# Designing a nanobody against a DUF2815 family protein

The target is a DUF2815 family protein from Caudoviricetes.

Target sequence: MAKLTPIKRIKHDGKVVAVIYECGHIRIDNVRLSYPHLATPQEGDDGSKKFGATFLLDKDIHSETAEEIKKIAEKIAKEKKVKVPSSKYFIKDGDEEFSDKPECENMFVVVAREKKRPVCRDKDKEEIDVDDIEEIMYGGCYVSALINPWVQDNKYGKRVNANLRSLKFIKDGEPFGAERIDDSEAWDDESDWDDEEEM

Starting nanobody, numbered sequentially: QVQLQESGGGLVQAGGSLRLSCAASGNIPFDLSRGWYRQAPGKEREFVAGIGNGRTKYADSVKGRFTISRDNAKNTVYLQMNSLKPEDTAVYYCAALDFFDGTEYWGQGTQVTVSS

Backbone model:
């Protein structure tokens, strides 16, 4: 196994929120999982199958993370002598580039893909069985993602993309797309239990 | 590959209501970012309403009158248009964005005409 050697830790409020590794991998912590294709790959128009997801990075937590990712994207493109506009980076400003997408408000949007299923780990760092991935790694939960940026320069265009290597479940969040019952009337006659805090 | 089909357009008197539907077919990811756009003659296409990850957004001109919703079981997104005005007259397009590869899908459009 290749060793991941950290060269920079990005912190917010005393907590590490991202790690840059010498090999070029990036770990991004506490991001909201969106549109996951982790158990079953997505089939493209050309018949190709890829795993991946969209990660929503709260701007209040990840402003420095986003700056560092953009610097890395620019650096690797320069090293390969490929001019790539920032609109072709795997990270985008949700307020600027997706102003009509309500799910992207106050977020950086990171898309990462992979030909092989990325390793999915639970909160105890144990690998999740494929049959359980969709239940545990659902849209709306919070994860850490390990990605590897790379430069595309071919007949289909010039981009900076990210491979998705691994994910780890962090915590539950409000599931996206879940149907909610209107339960307001169910609690109209409930007794006041707040008195348990009277000490 | 995703294909979008609008329905429910037509002629309606001012103050009336219409419900547009956008059915998605093909190899559909479960949870695409979906939206409605419109284009009046001689004007640029404009955003009307969007829905994704359980959140909604509306153009100021339609807030309080239009409601976007989705039925994931039918892969269908709806636009309920109430209190219609002549300035709502346009071709209405549904769209979907697959963030995975950046592909945008567009329907062919449905005409909505609001008579005064």
């Amino acid at each position: 196994m290749a060793k991941l050697t950290p060269i920079k830790r990005i912190k917010h409020d005393g907590k590490v929120v991202a790690v840059i590794y010498e090999c070029g991998h990036i770990r991004i912590d506490n991001v909201r999982l969106s549109y996951p294709h982790l158990a079953t790959p997505q089939e493209g128009d050309d018949g190709s199958k890829k795993f991946g997801a969209t990660f929503l990075l709260d701007k209040d937590i990840h402003s420095e993370t986003a700056e560092e990712i953009k610097k890395i994207a620019e650096k690797i493109a320069k090293e390969k002598k490929v001019k790539v506009p920032s609109s072709k980076y795997f990270i985008k400003d949700g307020d600027e580039e997706f102003s009509d997408k309500p799910e992207c408000e106050n977020m950086f949007v990171v898309v990462a893909r992979e030909k092989k299923r990325p390793v999915c780990r639970d909160k105890d760092k144990e690998e999740i069985d494929v049959d359980d991935i969709e239940e545990i790694m659902y849209g709306g939960c919070y994860v850490s993602a390990l990605i590897n940026p790379w430069v595309q320069d071919n007949k289909y265009g010039k981009r900076v993309n990210a491979n998705l290597r691994s994910l780890k479940f962090i915590k539950d969040g409000e599931p996206f797309g879940a149907e909610r019952i209107d339960d307001s009337e169910a609690w109209d006659d409930e007794s006041d239990w707040d008195d348990e805090e009277e000490m | 590959q995703v294909q979008l089909q609008e329905s429910g357009g037509g002629l309606v008197q001012a103050g009336g209501s219409l419900r547009l539907s956008c059915a998605a077919s093909g190899n559909i990811p479960f949870d695409l970012s979906r939206g409605w756009y419109r284009q009046a003659p001689g004007k640029e296409r404009e955003f009307v309403a969007g829905i994704g990850n359980g959140r909604t957004k509306y153009a100021d001109s339609v807030k309080g009158r239009f409601t976007i919703s989705r039925d994931n079981a039918k892969n269908t997104v709806y636009l309920q248009m109430n209190s219609l005005k002549p300035e709502d007259t346009a071709v209405y397009y549904c769209a979907a964005l697959d963030f995975f590869d950046g592909t945008e899908y567009w329907g062919q459009g449905t005409q909505v005409t609001v008579s005064s």

All structures and binding outcomes here are computed predictions, not assay results.

## Around the target's Tyr35 and Glu103

The first design is Gly50→Tyr + Arg55→Ser + Phe99→Asp. In the binder's CDR2, Gly50 grazes target Pro102 and Arg55 rests on it, while Phe99 in CDR3 lies against target Tyr35, Phe98, Lys101 and Cys104. Predicted binding is sharply reduced, and no reliable pose emerges. Putting a charge into that largely hydrophobic patch is one plausible cause.

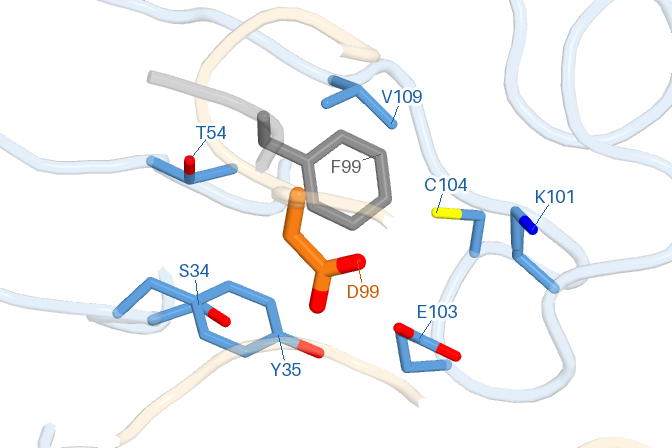
Phe99→Asp overlaid on the starting pose near target Tyr35 and Lys101, with old side chain gray, new orange and target blue. These views use one predicted model apiece and draw its polar contacts as dashes; the text follows the consensus of the predictions, so the two can differ.

Next comes Asn53→Gly + Thr56→Gly + Asp101→Asn. Asn53 hydrogen-bonds to target Ser34 and touches Tyr35, Glu103 and Phe176; the other two make only glancing contact. The combination is predicted to be severely damaging, leaving the pose uncertain. The glycines may loosen CDR2 as well as removing contacts.

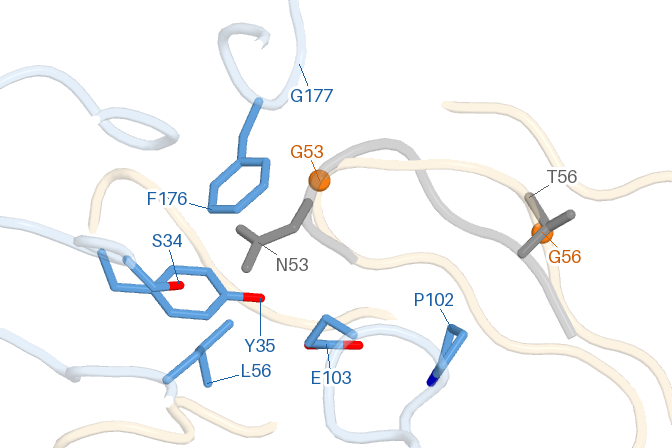
Asn53→Gly + Thr56→Gly overlaid on the starting pose near target Ser34 and Pro102.

Leu97→Tyr + Phe99→Trp + Asp101→Leu reworks CDR3, where Leu97 meets target Phe98 and Lys101, Phe99 occupies its patch and Asp101 skims target Arg113. Predicted binding is improved, making this the working design. Trp99 also reaches target Val109 and hydrogen-bonds to Glu103, Tyr97 keeps leucine's partners, and Leu101 meets target Gly44. Fuller packing probably outweighs the hydrogen bonds lost elsewhere.

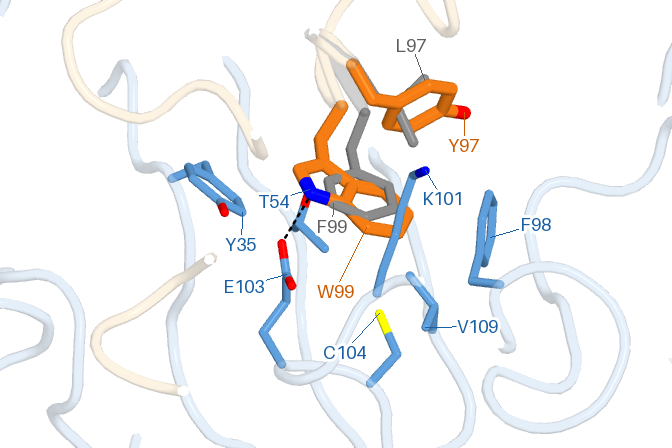
Phe99→Trp + Leu97→Tyr with target Tyr35, Phe98 and Val109.

Asp31→Ile + Asn53→Phe + Thr103→Asn alters CDR1's contact with target Tyr35, the bond to target Ser34 and a faint touch on target Asp45. It is inferior by the score. Phe53 adds packing against target Leu56 but cannot hydrogen-bond, and Ile31 and Asn103 find no lasting partners. Extra bulk seems a poor exchange.

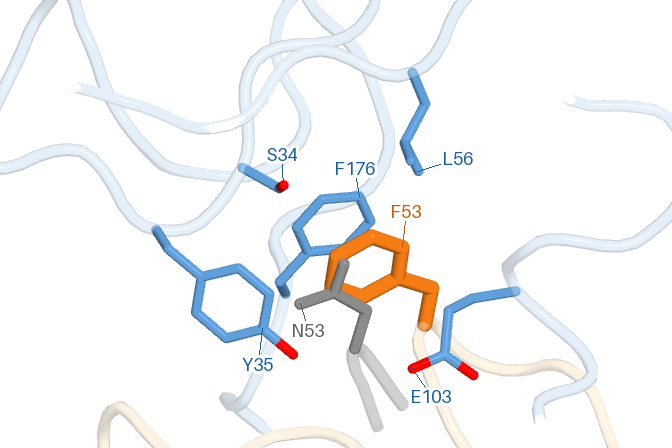
Asn53→Phe with target Ser34, Leu56 and Phe176.

In Ser33→Ile + Gly50→Asp + Tyr97→Phe, the outgoing serine bonds to target Glu103, the glycine sits by target Asp100, and the tyrosine covers target Phe98 and Lys101. This is expected to hurt badly, and no convincing complex forms. Isoleucine lacks the hydroxyl, and Asp50 may repel the target's acid.

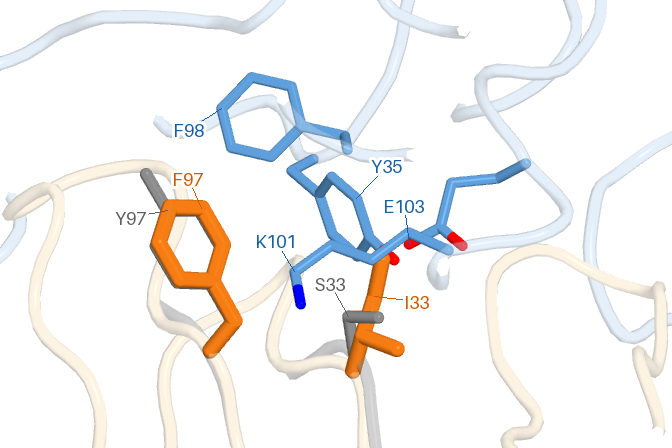
Ser33→Ile + Tyr97→Phe overlaid on the working pose near target Lys101 and Glu103.

## CDR3 and the target's Gln42, Arg113 and Arg159

Gly54→Lys + Leu101→Arg + Tyr105→Phe replaces a contact with target Gly44 and light touches on target Gly177 and Asp45. Predicted binding is greatly reduced, with no dependable pose. The added positive charges may be unwelcome, though the contacts cannot say.

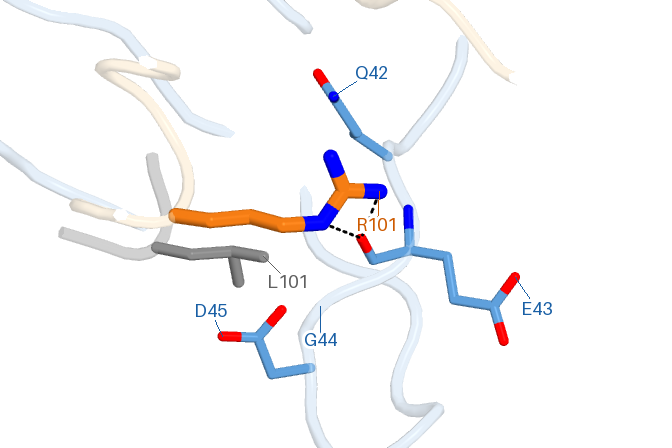
Leu101→Arg beside target Gln42, Gly44 and Asp45.

Ser33→Thr + Asp98→His + Gly102→Glu changes the partner of target Glu103, a residue brushing target Gln42 and one with no stable contact. The set is predicted to be advantageous and becomes the working design. Thr33 bonds to target Tyr35 and Glu103 and touches Lys101, His98 leans on target Gln42, and Glu102 forms salt bridges with target Arg113 and Arg159. Binder Asn53 also gains a bond to target Tyr35. Charge pairing and a richer polar network probably both contribute.

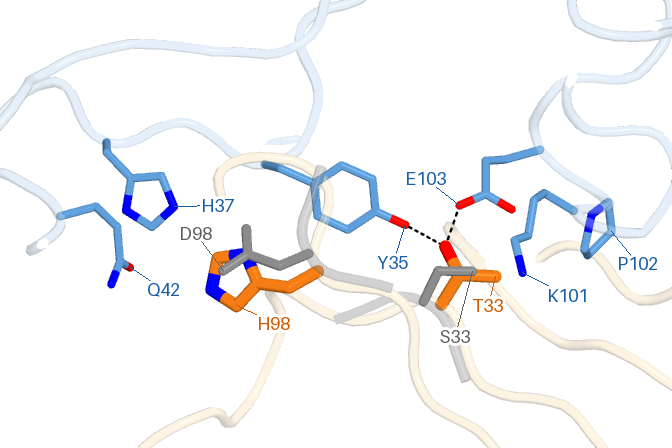
Ser33→Thr + Asp98→His with target Tyr35, Gln42 and Glu103.

Thr33→Ser + Asn53→Gly + Glu102→Gln edits that network and those salt bridges. Predicted binding is reduced. Ser33 keeps its hydrogen bonds, but Gly53 offers just a backbone bond to target Arg32, and Gln102 only a neutral bond to target Arg159. Lost packing and lost charge could each matter.

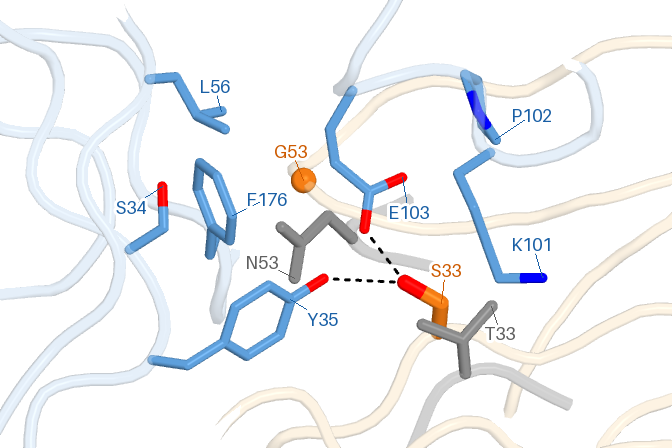
Asn53→Gly + Thr33→Ser with target Ser34, Tyr35 and Glu103.

Phe100→Leu + Glu102→Asp + Glu104→Asp shrinks three CDR3 residues. Phe100 sits among target His37, Gln42, Lys50, Phe51, Gly52 and Arg113; Glu102 pairs with the target arginines, and Glu104 with target Lys101. The result is superior by the score and is carried forward. Leu100 keeps the same neighbors, Asp102 retains only Arg159, and Asp104 disengages. Binder Trp99 trades its side-chain hydrogen bonds for a backbone bond to target Arg113, while His98 bonds to target Gln42 and Leu101 touches it. The loop may be seating better, although no single substitution can be credited.

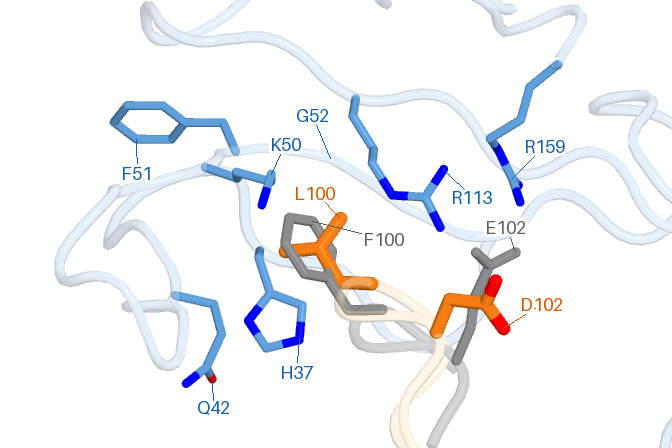
Phe100→Leu + Glu102→Asp with target His37, Arg113 and Arg159.

## The pocket beside the target's Phe51

Leu32→Tyr + Gly54→Arg + Leu100→Phe changes a residue grazing target Tyr35, one without a regular partner, and the pocket's occupant. Predicted binding is heavily reduced, and the pose is unresolved. Phe100 fitted earlier designs, so suspicion falls more on the other two.

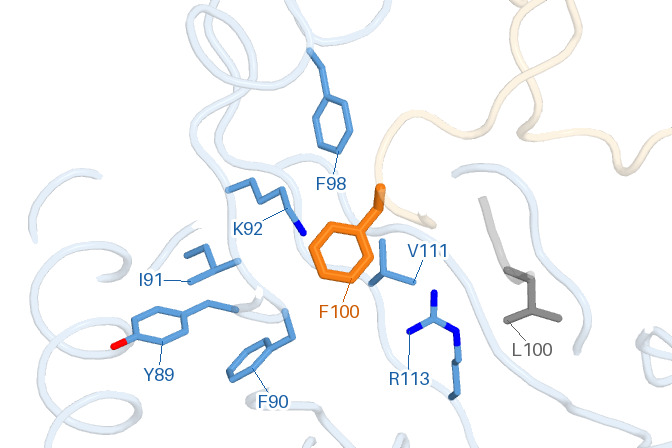
Leu100→Phe overlaid on the working pose near target Phe98, Val111 and Arg113.

With Thr33→Ser + Thr56→Val + Leu100→Tyr, the affected contacts are target Tyr35 and Glu103, a light touch on target Pro102, and the pocket. The design is far inferior by the score. The binder shifts, Ser33 loses the Tyr35 bond, and Tyr100 keeps only target Lys50 and Arg113. Tyrosine may be too long or polar to fit.

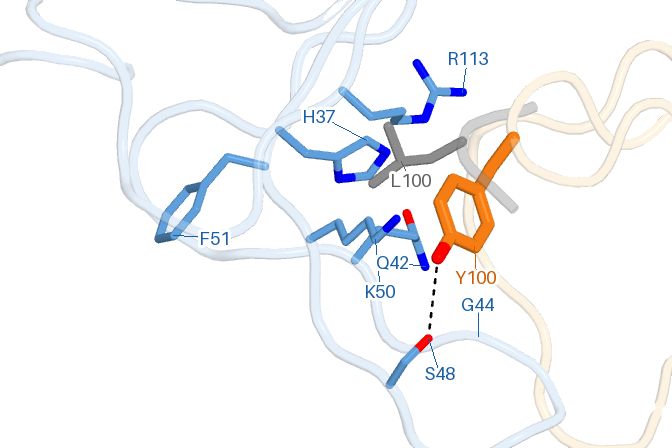
Leu100→Tyr with target Lys50, Phe51 and Arg113.

Asp31→Gly + Lys57→Tyr + Leu100→Tyr combines that pocket substitution with changes to Asp31, on target Tyr35, and Lys57, which bonds to the backbone of target Ser99. It is predicted to be very damaging and yields no trustworthy pose. Losing lysine's bond may compound a poor pocket fit.

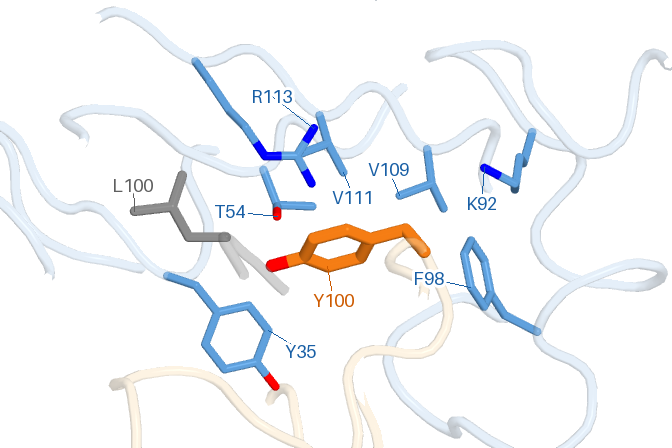
Leu100→Tyr overlaid on the working pose near target Tyr35, Val111 and Arg113.

## CDR2 and its neighboring loops

Asp31→Arg + Gly52→Ala + Asp102→Glu involves the contact with target Tyr35, a glycine close to target Tyr35, Pro102 and Glu103, and the bridge to target Arg159. Predicted binding is much reduced. Yet Arg31 pairs with target Glu134 and Glu102 with both target arginines. Ala52 presses on target Glu103 while binder Asn53 lets go of Tyr35, suggesting that the added methyl disturbs CDR2.

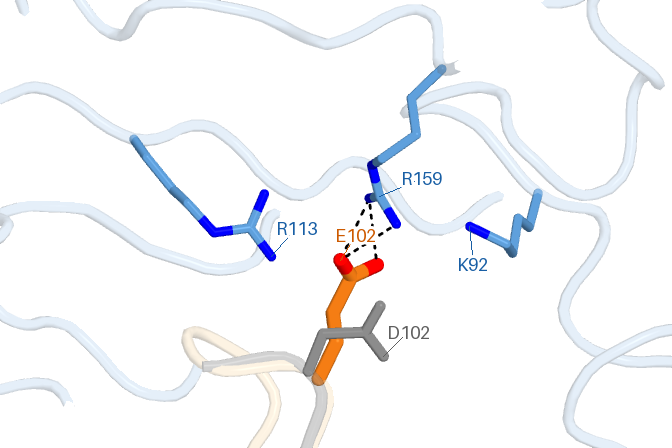
Asp102→Glu with target Lys92, Arg113 and Arg159.

Asp31→Ser + Asn53→Gly + His98→Asp swaps residues engaging target Tyr35, Ser34 and Gln42. It is expected to hurt considerably. Ser31 and Asp98 keep their partners, but Gly53 again bonds only to target Arg32. Binder Leu100 also loses target Phe51, and Asp102 its salt bridge, so both loops appear weakened.

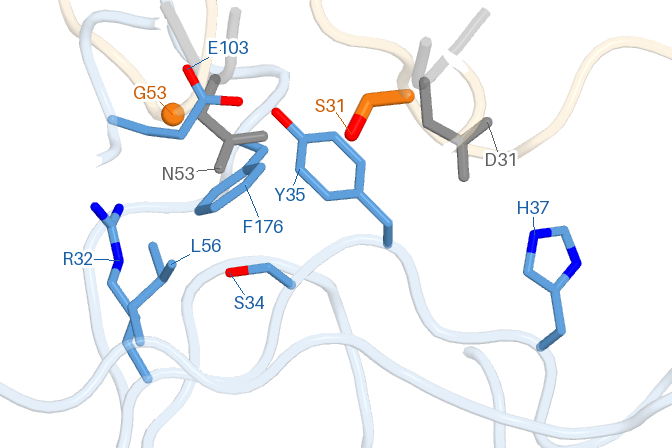
Asn53→Gly + Asp31→Ser with target Arg32, Ser34 and Tyr35.

Gly50→Ala + Ile51→Val + Leu100→Phe alters two residues skirting target Pro102, plus the pocket residue. By the score, it is markedly inferior. Phe100 retains the pocket contacts and Ala50 rests against Pro102, but binder Asn53 and Trp99 lose their bonds to target Tyr35 and Arg113, respectively. Binder Arg55 also nears the like-charged target Arg32. Even a methyl at position 50 may nudge the binder out of place.

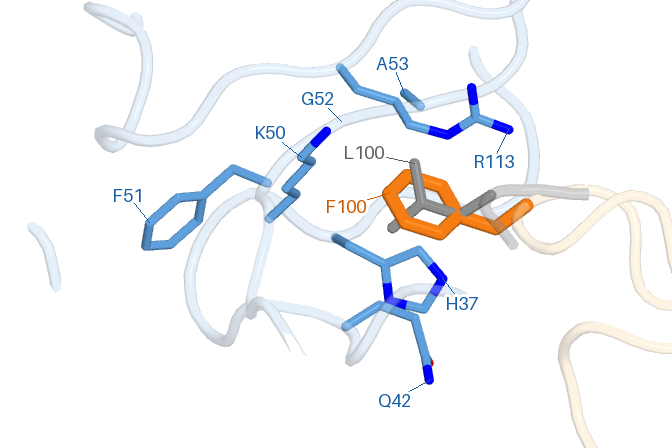
Leu100→Phe with target His37, Phe51 and Arg113.

Gly50→Asn + Asn53→Thr + Leu100→Ala changes the glycine by target Pro102, the partner of target Ser34 and Tyr35, and the pocket leucine. Predicted binding is drastically reduced, without a credible pose. Alanine probably underfills the pocket, while Asn50 may crowd the target.

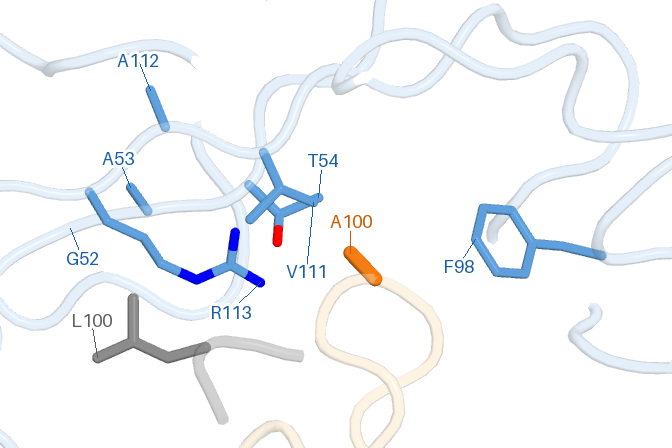
Leu100→Ala overlaid on the working pose near target Gly52, Val111 and Arg113.

Gly52→Ala + Asn53→Gly + Asp102→Glu revisits the CDR2 residues facing target Tyr35 and Glu103, along with the Arg159 bridge. It is predicted to be strongly damaging. The binder moves: Ala52 meets target Glu103, Gly53 only skims target Pro175 and Phe176, and Glu102 has no consistent partner. Disruption in CDR2 may spread to CDR3.

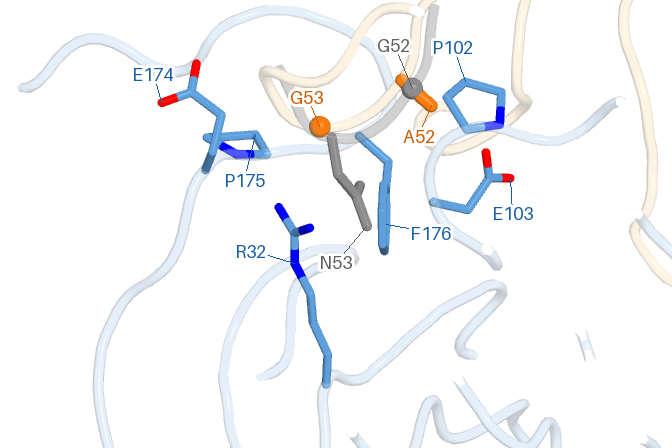
Asn53→Gly + Gly52→Ala near target Glu103 and Phe176, with the old binder overlaid on the new pose.

## What the target wants

The best design is the one made by Phe100→Leu + Glu102→Asp + Glu104→Asp, which also inherits Thr33, Tyr97, His98, Trp99 and Leu101. Its predicted binding is greatly improved over the start, with a confidently modelled interface.

Its sequence: QVQLQESGGGLVQAGGSLRLSCAASGNIPFDLTRGWYRQAPGKEREFVAGIGNGRTKYADSVKGRFTISRDNAKNTVYLQMNSLKPEDTAVYYCAAYHWLLDTDYWGQGTQVTVSS

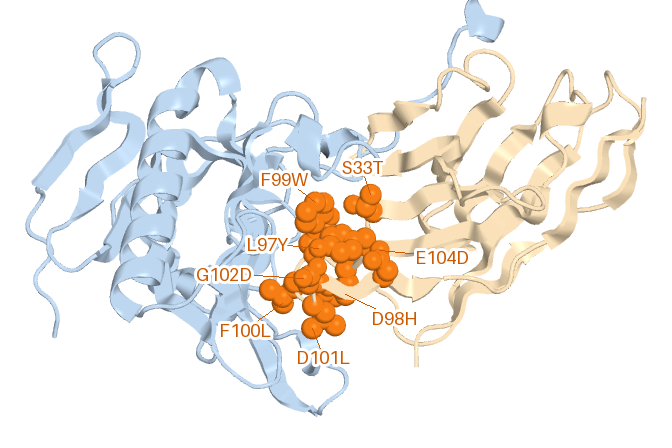
The whole complex, with target pale blue, binder pale orange and side chains that differ from the start as orange spheres.

Substitutions always came in groups, so individual preferences are inferences. In the binder's CDR3, the predictions favor a large aromatic at 99 against target Tyr35, Phe98 and Val109, leucine at 100 in the Phe51 pocket, and an acid at 102 facing target Arg159. Tyr97 on target Lys101, and His98 and Leu101 around target Gln42, support that core.

Elsewhere they favor hydrogen bonding: Thr33 to target Tyr35 and Glu103, Asn53 to target Ser34 and Tyr35, Lys57 to the target Ser99 backbone, and framework Tyr37 to target Asp100.

The predictions argue against adding side chains to binder glycines 50 and 52, placing positive charge at 54, replacing Asn53, putting an acid at 99, or using tyrosine or alanine at 100. Extra salt bridges appear not to compensate for a disturbed CDR2.